# Tuning a minibinder against CheY

The target is the chemotaxis protein CheY from Rhodobacter, or possibly one domain of it.

Target sequence: MPDTPLLPRLRQDPAMPPLPARIVAFCQSPGSPLDRHIAMLIGQGIHVTIVPLRHVPLEWFDRYATSHDLALVDADFLGDKFAMIDFGMRLRRYSPGLPVIMLSSRVAASDRSTERMAFCDITLRLPADGDDVAAALPLAMENHAYWRDSRDAARAMPRA

Starting binder: MKKYIVELLAQSEDGDKFYTKAEIDELQLYVLRNNGSFQFEDEDGDLKLATADSKNVKVLEEE

In silico complex, binder last:
Amino acid sequence: MPDTPLLPRLRQDPAMPPLPARIVAFCQSPGSPLDRHIAMLIGQGIHVTIVPLRHVPLEWFDRYATSHDLALVDADFLGDKFAMIDFGMRLRRYSPGLPVIMLSSRVAASDRSTERMAFCDITLRLPADGDDVAAALPLAMENHAYWRDSRDAARAMPRA
Amino acid sequence: MKKYIVELLAQSEDGDKFYTKAEIDELQLYVLRNNGSFQFEDEDGDLKLATADSKNVKVLEEE
Repeated sequence: MPDTPLLPRLRQDPAMPPLPARIVAFCQSPGSPLDRHIAMLIGQGIHVTIVPLRHVPLEWFDRYATSHDLALVDADFLGDKFAMIDFGMRLRRYSPGLPVIMLSSRVAASDRSTERMAFCDITLRLPADGDDVAAALPLAMENHAYWRDSRDAARAMPRA
Repeated sequence: MKKYIVELLAQSEDGDKFYTKAEIDELQLYVLRNNGSFQFEDEDGDLKLATADSKNVKVLEEE
């Protein structure tokens, strides 16, 4: 009897980027609002590495960023709004290939636009529904790709 | 990238816990020593969880 794939891609949409296979989550565990979302993602066959350290050396982390497809960040775990922005800007600086979703109870509303590209690809207001988190994965990867393409195009432009 | 052969506490999908050997990288070792977790595949391709209980992780070899 053939085995069911251990890590199946449970959700495929040809109009959207593929779902991430490997996620790094920066959050307290257990005891984060992300706990149920992480469990849901694992149940969908996504590998999740939980890093329960708000002060991880991000320049050191960069060596491992390419083995992950997306970062989930519990911004309330990091501290205040300035800590969230600083963390996201350092991730962007040291690991520019890594899409980032910030989750926070301290934002007025979710933001799925490309307006916060300096530090993240999507902000989700907590508490979030599981469907909202699942939908944010491919959208964050799409937003990140748009940001990278725009940045790469700007860097390739001739200069006087 | 630096790799380690470690003995760690793993948990199966059924919840059973057991010690096993695994090849992990430096981030994974750091995560285990700091109460984090990650999933890995054993030699048979079965999914296991390396958990926070692995604070007693024993490094057997460095690569």

The starting design is a 63-residue minibinder with no dependable pose on the target. Every structure and binding effect here comes from computation, not measurement. Each trial alters the incumbent, the best design so far, and is judged against it.

## Trial 1: Positions 26, 34 and 38

In the binder's helix, glutamate 26 goes to arginine and asparagine 34 to isoleucine; in its third strand, phenylalanine 38 goes to tyrosine. None has known contacts yet. The variant is predicted to perform worse than the incumbent. It also lacks a reliable pose, so contacts cannot explain the decline, and the starting design stays.

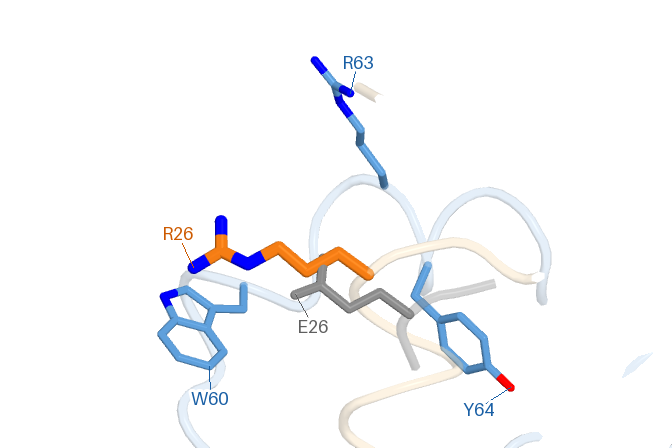
Glutamate 26 to arginine near target Trp60, Arg63 and Tyr64, with the old side chain gray, the new one orange and target residues blue. These views use one predicted model apiece and draw its polar contacts as dashes; the text goes by what most predictions agree on, which may be fewer bonds.

## Trial 2: Position 27

Leucine 27 to phenylalanine changes a helix residue that has no established partners. Predicted recognition of the target improves greatly, and the variant becomes the incumbent.

A credible pose appears, with Phe27 against the target's Thr49, Val51, Trp60, Phe61, Tyr64 and His68. These residues form a largely hydrophobic, aromatic pocket between a strand and a helix. A broad, flat ring probably fills it better than leucine does, anchoring the binder.

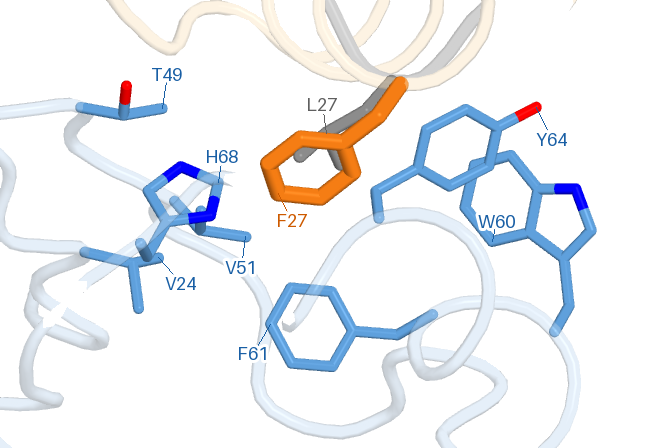
Leucine 27 to phenylalanine among target Thr49, Val51, Trp60, Phe61, Tyr64 and His68.

## Trial 3: Positions 39, 41 and 52

The changes are glutamine 39 to threonine and glutamate 41 to aspartate in the third strand, and alanine 52 to glycine in a loop. Gln39 rests on target Ile42 and His47 and hydrogen-bonds to the backbone of Val48. Glu41 grazes His47, and Ala52 has no lasting contact. With these changes, the binder is predicted to hold the target far more firmly, and all three carry forward.

Thr39 keeps the glutamine's contacts and adds hydrogen bonds to target His47, from its own backbone to Arg22, and backbone to backbone with Val48. Asp41 also bonds to His47, while Gly52 stays off the interface. Threonine favors strands, and shorter polar side chains may let the two proteins' strands pair more closely, but no single change can take the credit.

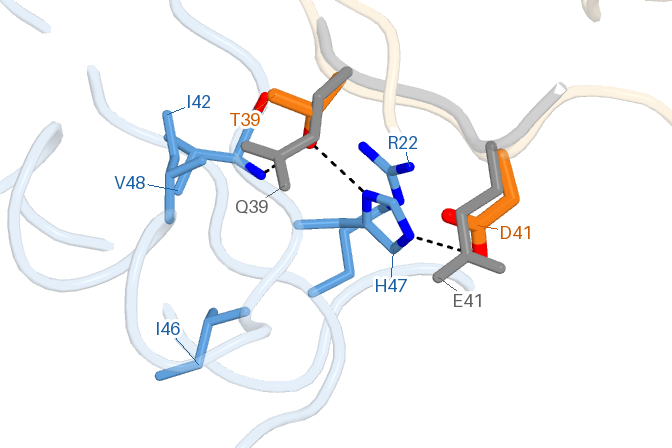
Glutamine 39 to threonine and glutamate 41 to aspartate beside target Arg22, Ile42, His47 and Val48.

## Trial 4: Position 38

Phenylalanine 38 to isoleucine replaces a strand residue that leans on target Thr49. The model suggests that this lowers affinity, so the incumbent stays.

Ile38 only brushes target Val48 and Thr49. Elsewhere, the binder's Phe27, Ser37 and Leu47 pick up target Val24, Ile50 and Gly45 respectively, while Asp25 loses Tyr64. Those gains apparently do not make up for the ring's coverage of Thr49.

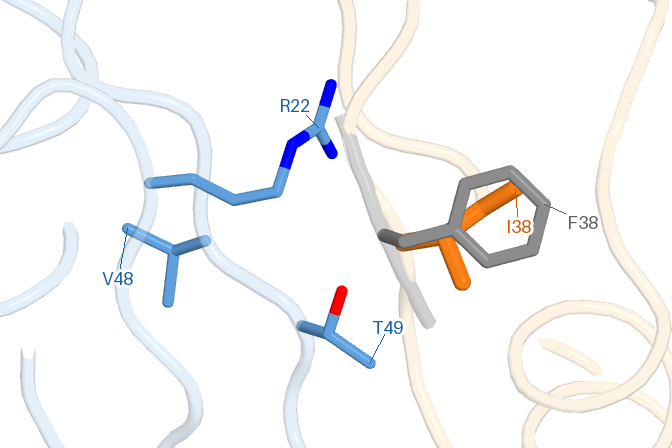
Phenylalanine 38 to isoleucine near target Arg22, Val48 and Thr49.

## Trial 5: Position 30

Tyrosine 30 to leucine alters a helix residue lying against target Leu53 and Trp60. This variant performs far worse than the incumbent in the prediction and is dropped.

Leu30 makes no stable contact, and the binder sits in a different pose. Leucine is hydrophobic too, so the likely missing ingredient is the reach and flat face of an aromatic ring.

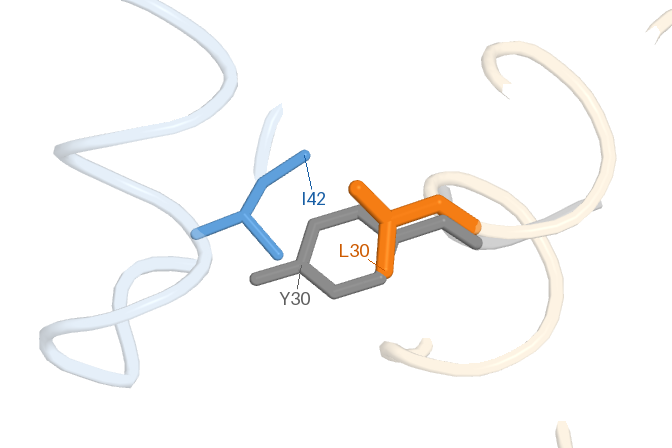
Tyrosine 30 to leucine, with the old binder laid onto the new pose and target Ile42 shown.

## Trial 6: Positions 35, 36 and 41

Asparagine 35 to aspartate and glycine 36 to aspartate come with aspartate 41 to alanine. In the binder's loop, Asn35 lightly touches target Pro52, and Gly36 grazes Ile50 and Pro52. Asp41 hydrogen-bonds to target His47. Computed recognition is far poorer than the incumbent's, and none of the changes is kept.

No reliable pose remains. Two negative charges beside a nonpolar surface, the loss of glycine and the removal of a hydrogen-bonding group are all plausible causes.

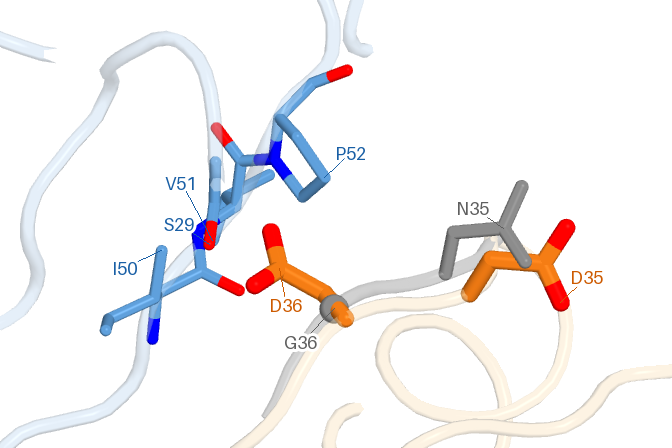
Glycine 36 to aspartate and asparagine 35 to aspartate, laid onto the earlier pose near target Ile50, Val51 and Pro52.

## Trial 7: Position 47

Leucine 47 to methionine changes a residue in the binder's fourth strand that just reaches target Ile42 and His47. The binder is expected to hold the target about as firmly, so leucine stays.

Met47 settles against target Gly45 and His47. This peripheral packing seems to add little: a closer contact need not mean a better design.

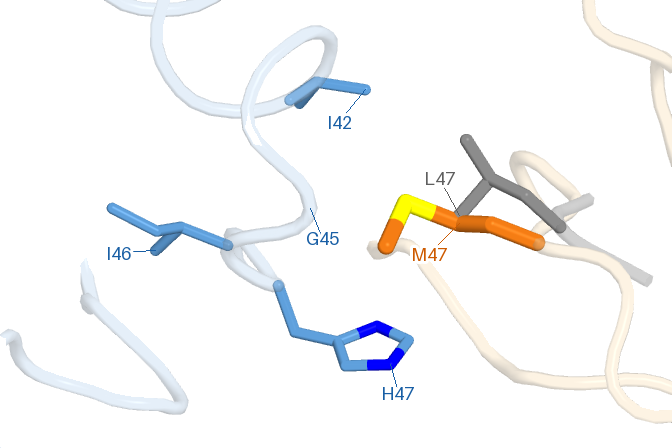
Leucine 47 to methionine beside target Ile42, Gly45 and His47.

## Trial 8: Position 8

Leucine 8 to phenylalanine falls in the binder's first strand, at a position with no persistent target contact. According to the model, affinity probably changes little, and the incumbent stands. Phe8 also stays clear of the target, presumably leaving the ring nothing to contribute.

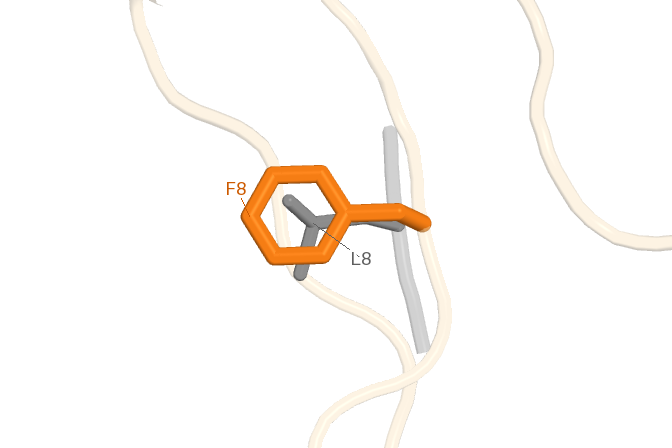
Leucine 8 to phenylalanine, with no target residue close enough to draw.

## Trial 9: Position 36

Glycine 36 to leucine adds a side chain where the binder's loop skims target Ile50 and Pro52. Predicted performance falls far below the incumbent's, so glycine stays.

The variant has no dependable pose, and this time a single change is responsible. Leucine may crowd the target, or the loop may need a backbone shape that glycine adopts most easily.

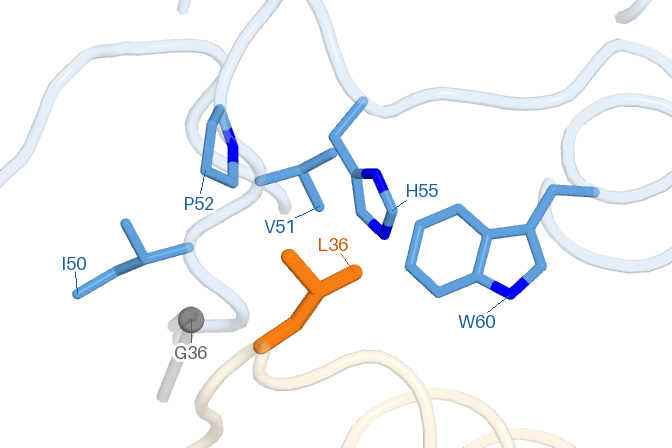
Glycine 36 to leucine near target Ile50, Val51 and Pro52.

## Trial 10: Position 25

Aspartate 25 to asparagine removes a charge from a second-strand residue resting on target Tyr64. Modelled recognition is about equal to the incumbent's, and the change is not adopted. Asn25 touches the same tyrosine, which suggests that this contact does not depend on charge.

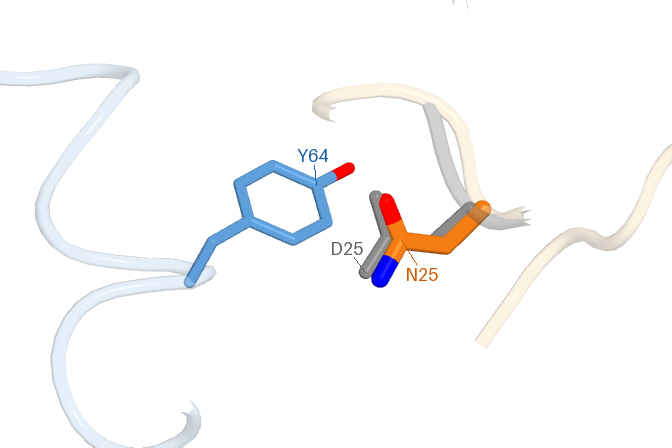
Aspartate 25 to asparagine beside target Tyr64.

## Trial 11: Position 1

Methionine 1 to leucine changes the binder's N-terminal residue, which also lies on target Tyr64. The predicted hold on the target is about as firm as before, so methionine stays. Leu1 keeps the contact, and either nonpolar side chain seems adequate here.

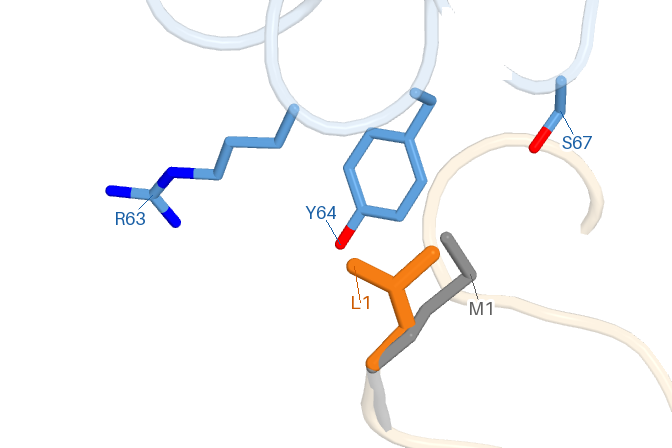
Methionine 1 to leucine near target Arg63, Tyr64 and Ser67.

## Trial 12: Position 30

Tyrosine 30 to phenylalanine removes the hydroxyl from the ring that meets target Leu53 and Trp60. In the model, affinity is essentially unaltered, and the incumbent remains.

Phe30 keeps both partners. Taken with the leucine in trial 5, this suggests that the ring does the work and the hydroxyl is dispensable.

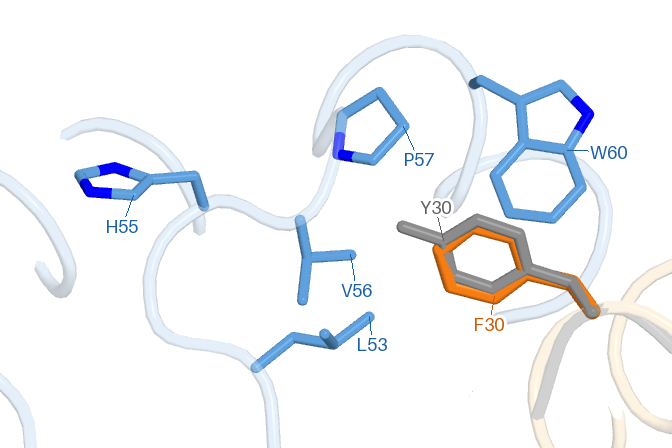
Tyrosine 30 to phenylalanine near target Leu53, Val56 and Trp60.

## Trial 13: Position 40

Phenylalanine 40 to tyrosine adds a hydroxyl to a third-strand residue in faint contact with target His47. The variant is predicted to perform on par with the incumbent and is not kept. Tyr40 only brushes target Arg22 and His47, so the hydroxyl apparently finds no useful partner.

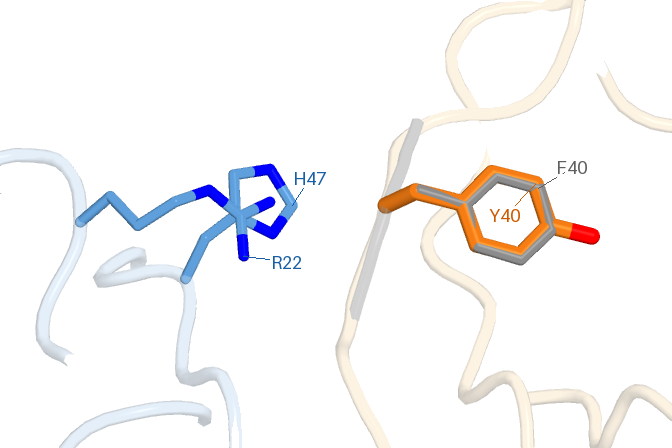
Phenylalanine 40 to tyrosine near target Arg22 and His47.

## Trial 14: Position 27

Phenylalanine 27 to leucine restores the starting residue in the pocket formed by target Thr49, Val51, Trp60, Phe61, Tyr64 and His68. Predicted recognition is poorer than the incumbent's, so phenylalanine stays.

Leu27 still meets Trp60, Phe61 and Tyr64 but loses the other three, consistent with a partly filled pocket. Unlike the starting design, this variant has a pose, presumably thanks to the changes from trial 3.

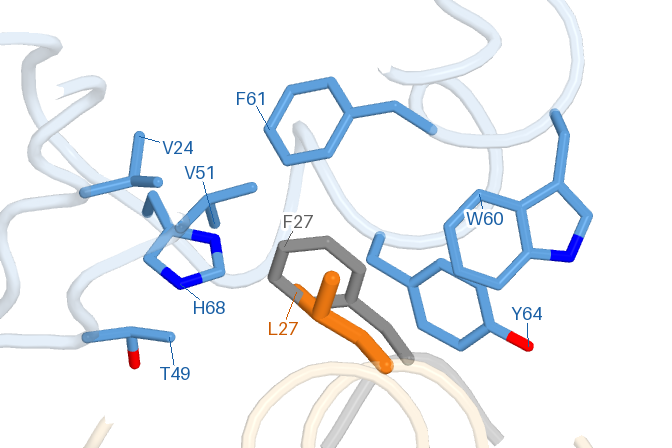
Phenylalanine 27 to leucine among target Thr49, Val51, Trp60, Phe61, Tyr64 and His68.

## Trial 15: Position 26

Glutamate 26 to isoleucine replaces a helix residue that lies against target Trp60 and Tyr64 and hydrogen-bonds to the latter. The binder is predicted to hold the target far less firmly, and the change is discarded.

Ile26 finds no lasting contact and the pose shifts, with binder Asp25 losing Tyr64 and Phe27 losing Val51. Glutamate probably suits this spot because its flexible stem can lie along the rings while its tip accepts a hydrogen bond. Isoleucine is shorter, branched and has no polar tip.

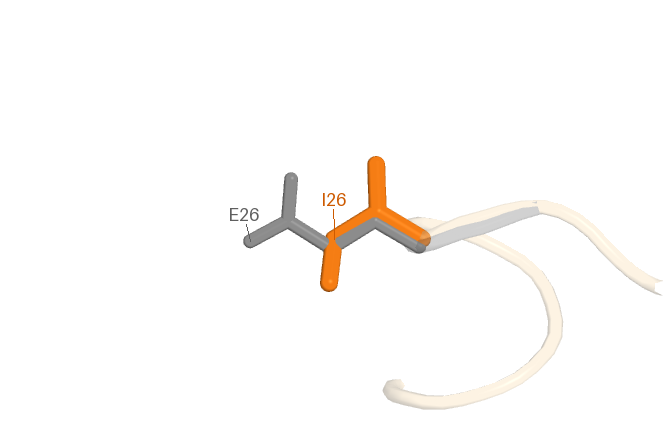
Glutamate 26 to isoleucine, with the old binder laid onto the new pose and no target residue close enough to draw.

## Trial 16: Position 34

Asparagine 34 to glycine removes a helix side chain resting on target Leu53. The model indicates little effect on affinity, so asparagine stays.

Gly34 only skims target Pro52 and Leu53, while binder Tyr30 gains contact with Val56. Either the asparagine contributes little or the new packing offsets its loss.

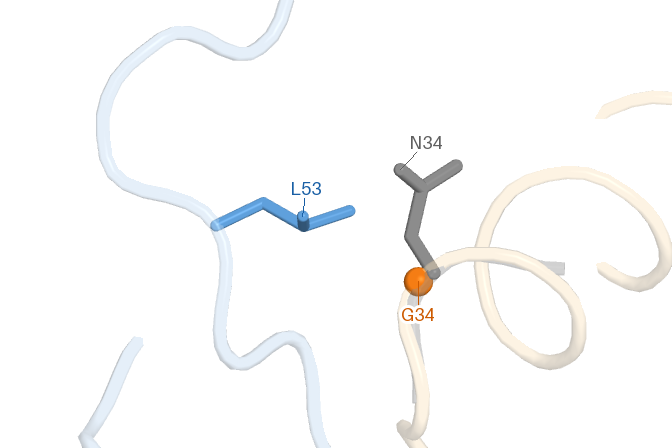
Asparagine 34 to glycine beside target Leu53.

## Trial 17: Positions 27, 36 and 40

This trial combines phenylalanine 27 to glutamine, glycine 36 to alanine and phenylalanine 40 to leucine. Phe27 fills the target's aromatic pocket, Gly36 grazes Ile50 and Pro52, and Phe40 brushes His47. The variant's computed performance is far worse than the incumbent's, and it is set aside.

No credible pose survives. A polar amide in the hydrophobic pocket is a likely cause, but position 36 is also sensitive, and the three effects cannot be separated.

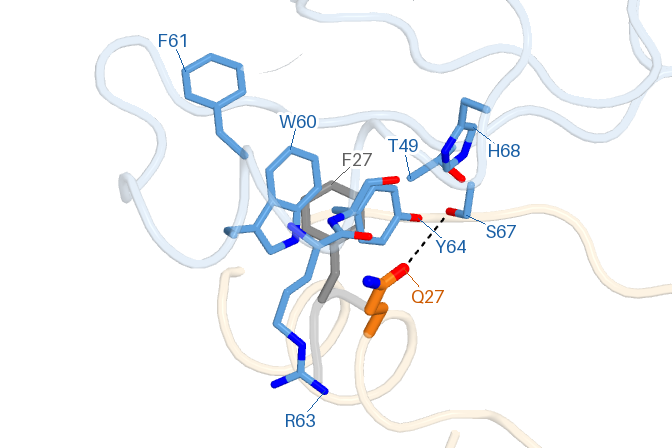
Phenylalanine 27 to glutamine among target Thr49, Trp60, Phe61, Tyr64 and His68.

## Trial 18: Positions 30, 36 and 37

Tyrosine 30 to tryptophan and glycine 36 to tryptophan accompany serine 37 to isoleucine. Tyr30 meets target Leu53 and Trp60, Gly36 skims Ile50 and Pro52, and Ser37 pairs backbone to backbone with Ile50. Predicted recognition is far poorer, so the incumbent holds.

Binder Trp30 adds target Val51, Trp36 lies against Val51, Pro52 and Leu53, and Ile37 keeps the backbone bond. Binder Leu47 also gains packing on Gly45 and His47. However, Asp25 loses target Tyr64, Glu26 loses Trp60 and Asn34 loses Leu53. The added bulk may lever the binder's helix out of place, though no one change can be blamed.

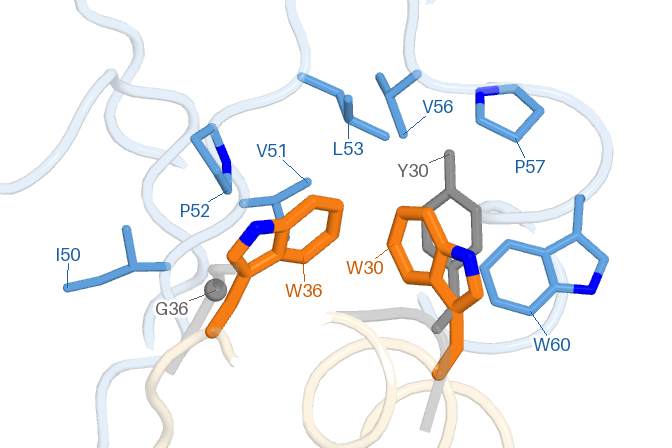
Tyrosine 30 to tryptophan and glycine 36 to tryptophan near target Val51, Pro52, Leu53 and Trp60.

## The best design

The best design is the one from trial 3, carrying leucine 27 to phenylalanine, glutamine 39 to threonine, glutamate 41 to aspartate and alanine 52 to glycine. It is predicted to bind far better than the start, with a confidently modelled interface.

Final binder: MKKYIVELLAQSEDGDKFYTKAEIDEFQLYVLRNNGSFTFDDEDGDLKLATGDSKNVKVLEEE

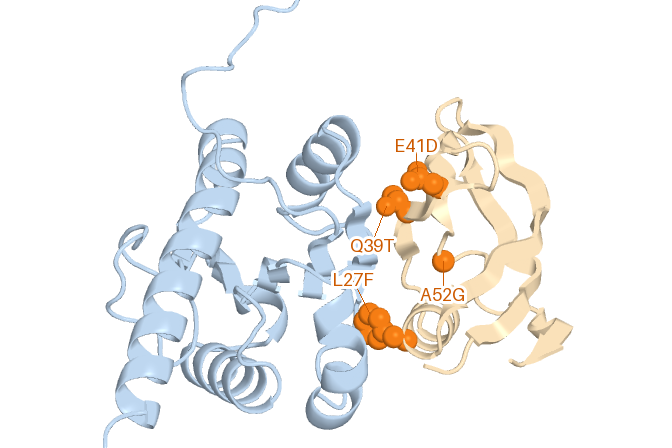
The final complex, with the target pale blue, the binder pale orange and side chains that differ from the start as orange spheres.

## What this target wants

The predictions favor a binder that covers two neighboring surfaces. On the hydrophobic patch around target Trp60 and Tyr64, they favor phenylalanine at binder position 27 to fill the pocket, tyrosine or phenylalanine at 30 to reach Leu53 and Trp60, and glutamate at 26 to hydrogen-bond to Tyr64.

Along the target's exposed strand, they favor backbone pairing from binder positions 37 and 39 to Ile50 and Val48. Phenylalanine at 38 joins the helix's Val31 in covering target Thr49. Short polar side chains, Thr39 and Asp41, suit target His47, although their benefit appears only as part of a combined change.

Binder positions 1, 8, 25, 34, 40 and 47 each tolerate the single change tried, without a clear gain. The predictions argue against swapping the rings at 27, 30 or 38 for branched aliphatic side chains, against making position 26 nonpolar, and against replacing Gly36, since every variant lacking that glycine fares far worse.